# Mutating a minibinder against a DUF5675 protein

The target is a DUF5675 domain-containing protein from Gammaproteobacteria, or possibly one domain of it.

Target sequence: MPRTHLISVTRKWETEHSTISEFFISDALPHDGEIHHGFFLELEGPDTIEQRQRKRIVEGIFNLKWAISTNNRNIRRDLPLPHLYNSDVPDSRGIYIHVGNYPINSDGCLLIGRSRKVDEVSDSRSTLNALKKYLNRVGIENVRLIIKSEYQAV

Starting binder: NESERELDKEAREEKRKLRDEAVAEERKLYDDVDDDFDDDEYDEIQAKAKVIYKAYLKAVDEMKAEFQARREALQ

Predicted complex (target, then binder):
């Protein structure tokens, strides 16, 4: 039986423009070309369950599946994409992990990167590809993603 | 103070408008590419997105300075 794998996402840096989290994957060591540590950039708070509010989604435990189509032309070339959903954020919301460096690249999705700066993530395309390689190896349906917040004091 | 609260609300609405304009400009960058555009085209789009984002940040800073002056005039 395949075991459940965990992506632990901790929102740590919040500005009026964005939320940046650090993520870790439960597996001990990455296989060649995978990434098990990185950052997500999301829109600023407060959290929302409402569609089209251009805000970050609520904390919680998310299931993942592959999105094989999207109405968002900007990200179609990178399909299939990891698609987050749970009872609070149903899959119809279209919340993906996808490429982008700046908050204007997101409508509420998680932008992935290898490193971060204020309101910015880097190496988004290569980091997405490395995550997808991991998800393909373990089976995306066997992965849960948990979002929590531990914001740094400023 | 009610006048200060109203100014704060107006500032938040103006920031939202500025962000929506920047997002719309960013989306237009994709109007002339096919759905399977290559990595060079993507890199060019992201370089332009950076310029748009920096312009947005400057516009927000200018808006905040204007609203701060208006807020101080209420004192």
């Amino acid at each position: 039986m395949p075991r459940t794998h965990l992506i632990s996402v901790t929102r740590k840096w919040e500005t009026e423009h964005s939320t940046i989290s650090e993520f870790f994957i439960s597996d001990a060591l990455p296989h060649d070309g995978e990434i098990h540590h990185g950052f997500f950039l999301e829109l600023e708070g407060p959290d929302t369950i409402e569609q089209r509010q251009r805000k970050r989604i609520v904390e919680g435990i998310f299931n993942l599946k592959w999105a094989i189509s999207t109405n968002n032309r900007n990200i179609r070339r990178d399909l299939p994409l990891p698609h987050l959903y749970n009872s609070d954020v149903p899959d119809s919301r279209g919340i993906y992990i996808h490429v982008g460096n700046y908050p204007i690249n997101s409508d509420g999705c998680l932008l992935i990167g290898r490193s971060r700066k204020v309101d910015e993530v880097s190496d988004s395309r290569s980091t997405l590809n490395a995550l997808k390689k991991y998800l393909n190896r373990v089976g995306i349906e066997n992965v849960r993603l948990i979002i929590k917040s531990e914001y740094q004091a400023v | 103070n009610e006048s200060e609260r109203e100014l704060d609300k107006e500032a938040r609405e103006e920031k939202r408008k500025l962000r929506d304009e920047a997002v719309a400009e960013e989306r237009k960058l994709y109007d002339d590419v096919d759905d399977d555009f290559d990595d060079d085209e993507y890199d060019e789009i992201q370089a332009k997105a950076k310029v748009i984002y920096k312009a947005y940040l400057k516009a927000v800073d200018e808006m905040k300075a204007e609203f701060q002056a208006r807020r101080e005039a209420l004192q």

Every structure and binding change here is a computed prediction, unconfirmed by measurement.

## The binder's loop and second helix

Each mutant is compared with the reference, the best design so far, beginning with the starting binder. The first is Asp36Trp + Ala49Asn. Asp36, in the loop, grazes target Arg77, while Ala49, in helix 2, brushes target Ile104 and Asn105. Per the model, the pair probably impairs recognition of the target. Asn49 hydrogen-bonds to target Asn105, but Trp36 finds no steady partner, and the binder's Glu26 and Arg27 lose hold of target Ile104. The new bond may come at its neighbours' expense.

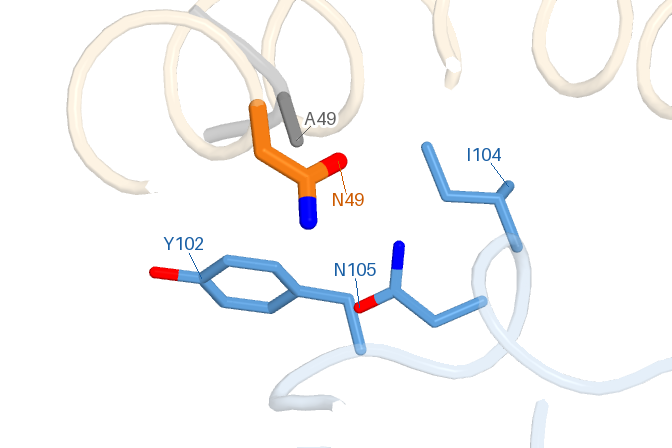
Ala49Asn beside target Tyr102, Ile104 and Asn105, with the old side chain gray, the new one orange and target residues blue. These views use one predicted model apiece and draw its polar contacts as dashes; the discussion ignores those that don't recur across predictions.

Asp39Thr + Lys64Asn changes charged residues in helix 2. Asp39 forms salt bridges with target Arg77 and Arg125, and Lys64 with target Glu16. The change seems to hurt predicted binding badly. Thr39 makes no lasting contact, and Asn64 offers target Glu16 only a hydrogen bond. Neutral side chains are probably poor substitutes opposite these charges.

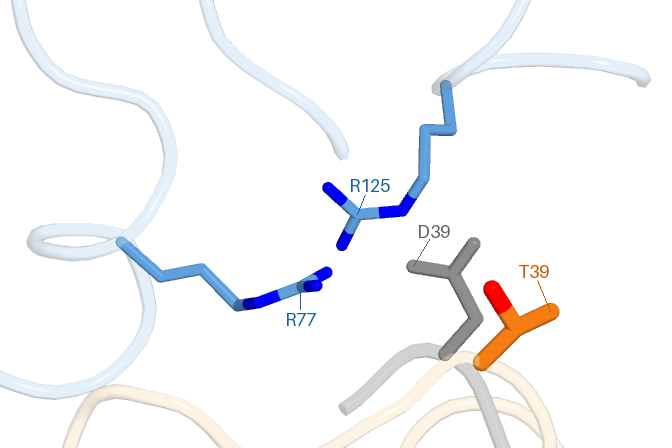
Asp39Thr with target Arg77 and Arg125.

## Aromatic rings on both helices

Tyr30Phe + Tyr53Phe removes a hydroxyl from each helix. Tyr30 rests on target Asn74 and bonds through its backbone to target Arg73; Tyr53 lies against target Tyr102, Pro103 and Ile104. With these mutations, modelled binding appears greatly enhanced, and this mutant becomes the reference. The rings keep their contacts, and Phe53 also reaches target Asp119. Elsewhere, binder Gln46 bonds to target Asn105 and binder Val60 meets target His17. Burying a hydroxyl costs energy unless it finds a partner, which may explain the gain, though either position could be responsible.

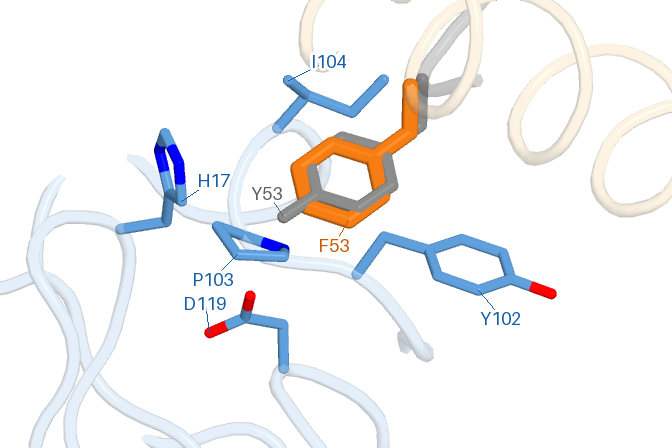
Tyr53Phe among target His17, Tyr102, Pro103, Ile104 and Asp119.

## Charged and polar contacts around the rings

In Arg27Val + Asp38Trp, the helix 1 arginine starts out paired with target Asp107 and bonded to the backbone of target Ile104, though close to the like charge of target Arg54. The loop's Asp38 only skims target Arg77. Adding these mutations should make predicted binding weaker. Trp38 leans on target Arg77 and bonds to target Asp78, but Val27 merely grazes the surface, and binder Asp35 loses its salt bridges to target Arg73 and Arg76. Rearranged loop contacts may contribute alongside the missing arginine.

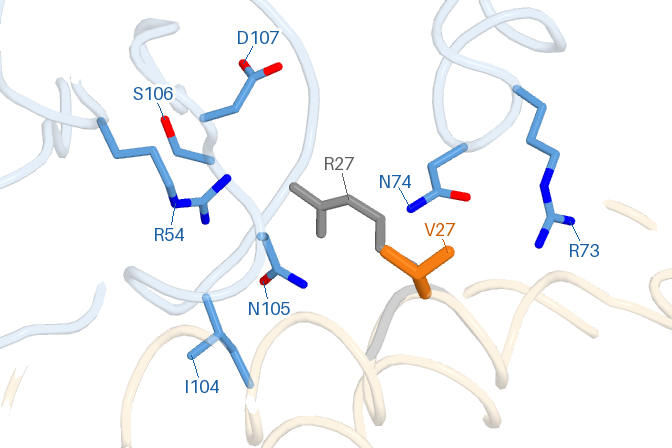
Arg27Val with target Arg54, Arg73, Asn74 and the Ile104 to Asp107 stretch.

Lys50Ser + Tyr56Ala shortens side chains in helix 2. Lys50 lies along target Tyr102, and Tyr56 both touches and hydrogen-bonds to target His17. The model suggests that this impairs recognition. Ser50 still touches target Tyr102 and adds a hydrogen bond, whereas Ala56 has no steady contact, making the lost ring the likelier cause.

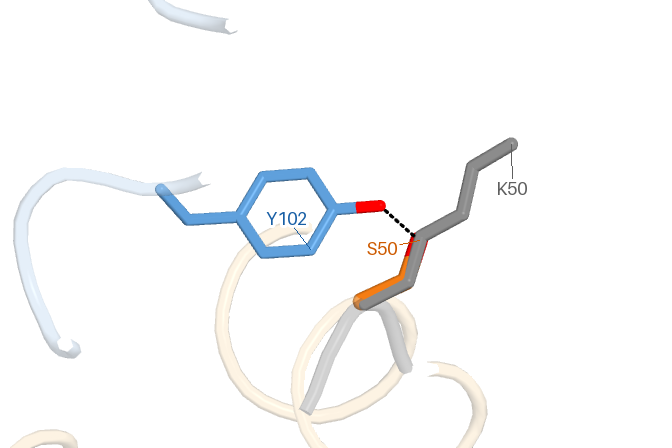
Lys50Ser next to target Tyr102.

Asp39Arg + Ile52Leu reverses the charge facing target Arg77 and Arg125 and reshapes a helix 2 side chain that rests on target Ile104. The change seems to hurt in the prediction. Arg39 finds no partner and Leu52 hardly reaches target Ile104, although binder Lys15 and Asp20 gain salt bridges elsewhere. With threonine also making no contact at 39, the target's arginines seem to call for an acid.

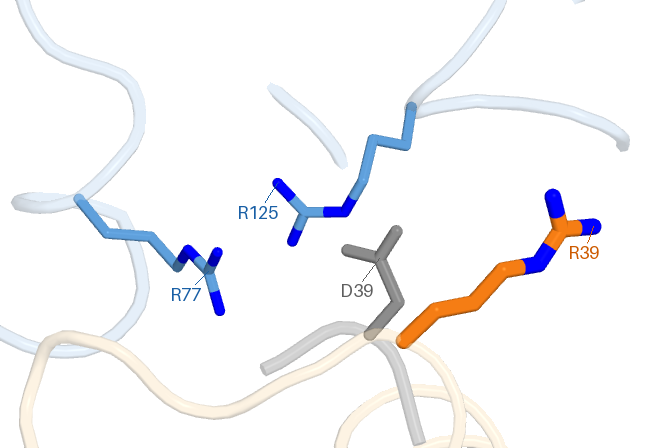
Asp39Arg with target Arg77 and Arg125.

## Where the first helix meets the loop

Phe30Ser + Val33Asp replaces residues whose backbones bond to target Arg73; Phe30 also covers target Asn74. In their presence, computed binding appears diminished. Ser30 bonds to target Asn74, but the links to target Arg73 disappear, and Asp33 forms no salt bridge in return. The original side chains may help hold the backbone in place.

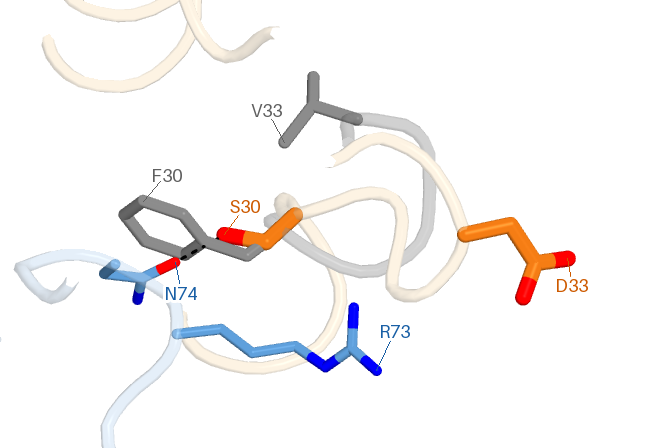
Phe30Ser + Val33Asp beside target Arg73 and Asn74.

Asp31Gly + Asp36Ser removes acids that only brush target Arg73 and Arg77, respectively. The pair is expected to make binding weaker. Gly31 still grazes target Arg73 and Ser36 has no steady partner, so the contacts explain little. Glycine may loosen helix 1, or the acids may attract this positive surface from a distance.

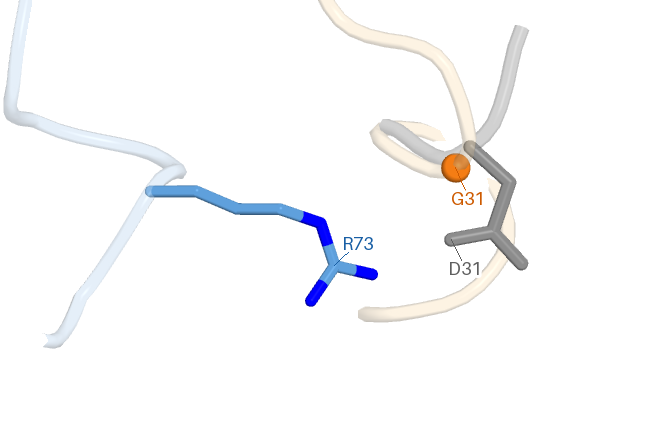
Asp31Gly near target Arg73.

## The phenylalanines at 37 and 53

Phe37His + Phe53Val alters the loop ring that rests on target Arg77 and the helix 2 ring spanning target Tyr102 to Ile104 and Asp119. Per the model, this probably impairs recognition severely. No reliable bound arrangement emerges, so new contacts cannot be read. Valine may be too small to replace the ring, but the histidine could matter too.

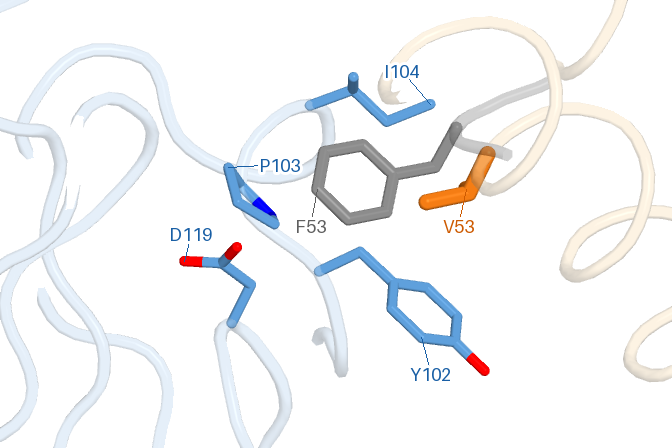
Phe53Val with target Tyr102, Pro103, Ile104 and Asp119.

Phe37Tyr + Phe53Tyr adds hydroxyls to those same rings. This change seems to hurt modelled binding. Their contacts survive, and Tyr37 even bonds to the backbone of target Asn74, so no lost contact explains the result. A cost for burying the hydroxyl at 53 would fit the earlier gain with phenylalanine.

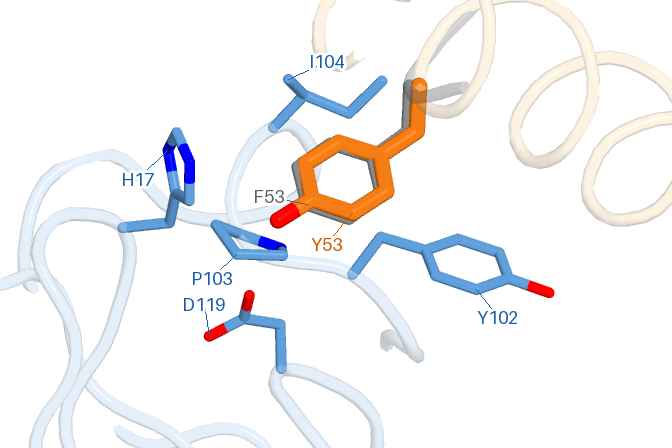
Phe53Tyr among target His17, Tyr102, Pro103, Ile104 and Asp119.

## The first helix and the surface around target Ile104

Arg19Phe + Asp32Ala changes helix 1. Arg19 pairs with target Glu44 but sits near the like charge of target Lys55; Asp32 has no steady contact. With this pair, predicted binding appears enhanced, and both mutations enter the reference. Phe19 nestles against target Leu43, Arg54, Pro103 and Ile104, while binder Lys15 takes over the salt bridge to target Glu44. Covering a largely nonpolar patch and relieving repulsion plausibly explain the gain. Ala32 makes no steady contact, but could favor the helix.

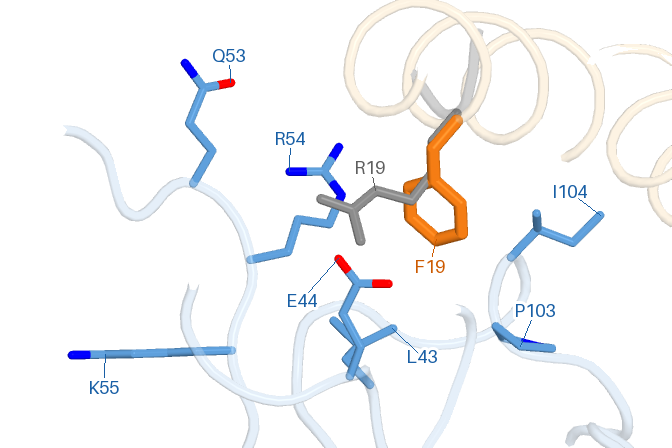
Arg19Phe among target Leu43, Glu44, Gln53, Arg54, Lys55, Pro103 and Ile104.

Arg27Asn + Tyr42Phe replaces the arginine that holds target Ile104 and Asp107, plus a helix 2 tyrosine resting on target Val99. The model indicates that these should make binding weaker. Asn27 bonds to target Asn74 instead, and Phe42 stays on target Val99. The lost salt bridge is one candidate cause, the lost hydroxyl another.

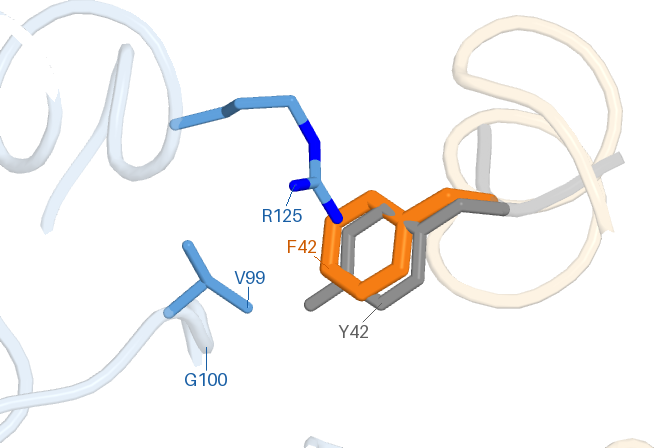
Tyr42Phe with target Val99, Gly100 and Arg125.

In Glu26Pro + Leu57Glu, the original Glu26 lies on target Ile104 and bonds to target Asn105, while Leu57 touches target His17. The prediction is that recognition probably suffers severely. The model finds no dependable way to seat this binder. Proline may disrupt helix 1, and glutamate puts a charge where a nonpolar side chain sat.

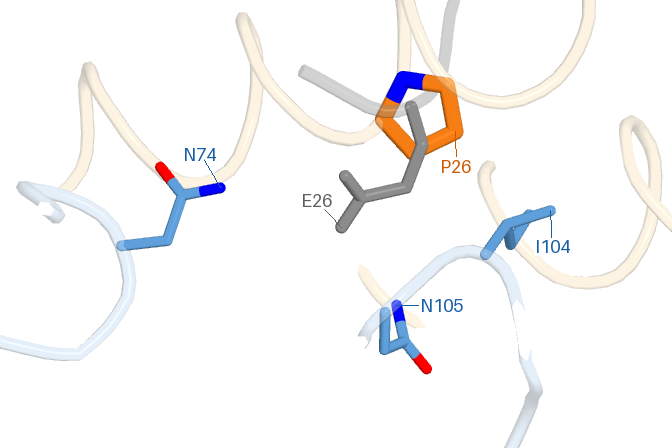
Glu26Pro, laid onto the earlier design's pose, with target Asn74, Ile104 and Asn105.

Gln46Met + Phe53Tyr restores the hydroxyl on the ring over target Pro103 and replaces a helix 2 glutamine bonded to target Asn101 and Asn105. The change seems to hurt badly in the model. Met46 touches target Asn101 without hydrogen bonding, Tyr53 no longer reaches target Asp119, and contacts with target Glu16 and His17 thin out. Tyrosine at 53 again accompanies a decline, and losing the glutamine's bonds may deepen it.

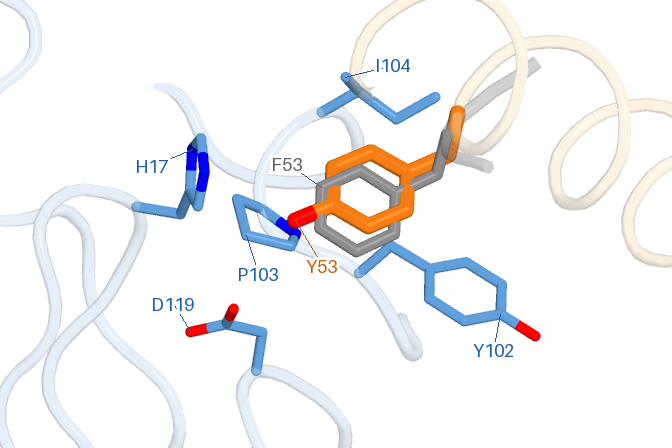
Phe53Tyr with target His17, Tyr102, Pro103, Ile104 and Asp119.

Phe19Tyr + Phe30Asn makes helix 1 more polar where it covers the target's Leu43 patch and Asn74. Here, computed binding appears greatly diminished. Tyr19 bonds to the backbone of target Pro103 but leaves target Leu43. Asn30 bonds to target Asn74 but, like serine, loses the backbone link to target Arg73. New hydrogen bonds apparently cannot replace the fit of the phenylalanines.

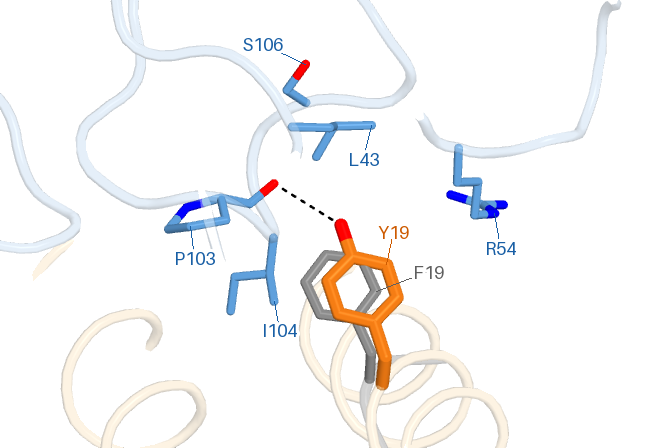
Phe19Tyr with target Leu43, Arg54, Pro103, Ile104 and Ser106.

## Polar positions along the helices

Glu26Gln + Arg27Asn neutralizes neighbours that together hold target Ile104, Asn105 and Asp107. Adding them should make predicted binding about the same, and the reference stays. Gln26 keeps the glutamate's contacts and adds a bond to the backbone of target Ile104, while Asn27 again turns to target Asn74. Gln26 may compensate for the arginine, or the earlier decline with Asn27 may owe more to Tyr42Phe.

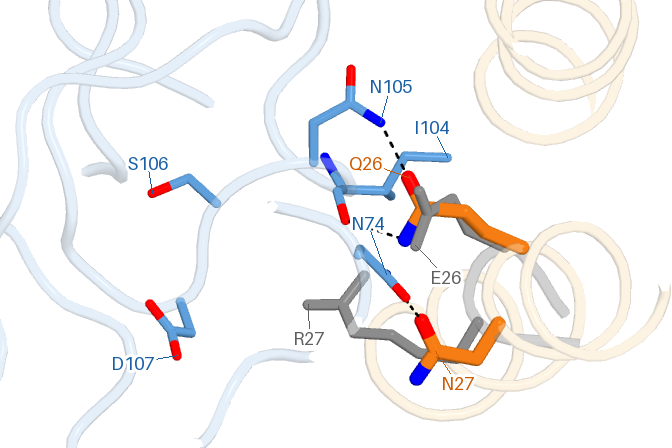
Glu26Gln + Arg27Asn beside target Asn74, Ile104, Asn105, Ser106 and Asp107.

Lys9Asp + Lys50Arg changes a helix 1 lysine with no steady contact and the helix 2 lysine lying on target Tyr102. Per the model, recognition probably stays intact, without a gain that would replace the reference. Arg50 lies on target Tyr102 too, suggesting that either long side chain serves. Asp9 comes near the like charge of target Glu50 with no evident net cost.

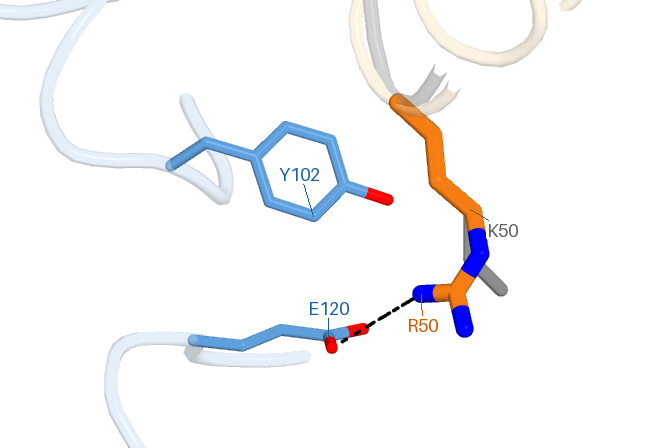
Lys50Arg with target Tyr102 and Glu120.

## What this target wants from a binder

The best design carries Arg19Phe + Tyr30Phe + Asp32Ala + Tyr53Phe. It is predicted to bind far better than the starting binder, with a confidently modelled interface.

Final binder: NESERELDKEAREEKRKLFDEAVAEERKLFDAVDDDFDDDEYDEIQAKAKVIFKAYLKAVDEMKAEFQARREALQ

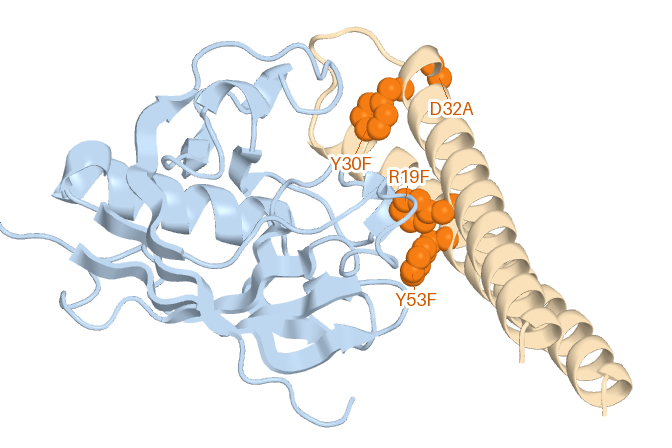
The whole final complex, with the target pale blue, the binder pale orange and side chains that differ from the start as orange spheres.

The predictions favor nonpolar cover for the target's Pro103 and Ile104 region, supplied by binder Phe19 and Phe53 with Val23 and Ile52 alongside. They also favor keeping binder Phe30 on target Asn74, Phe37 on target Arg77 and Tyr56 on target His17. Because mutations came in pairs, each individual preference is an inference.

Around those rings, the model favors an acid at binder position 39 facing target Arg77 and Arg125, lysine at 64 facing target Glu16, and glutamine at 46 bonding to target Asn101 and Asn105. The loop's acids look worth keeping near the target's arginines. Binder position 50 appears to accept lysine or arginine, and 26 and 27 tolerate glutamine and asparagine together.

The predictions argue against hydroxyls on the rings at binder positions 19 and 53, small polar residues at 30, and proline or glycine in helix 1. They give little reason to trade a well-seated ring for an extra hydrogen bond.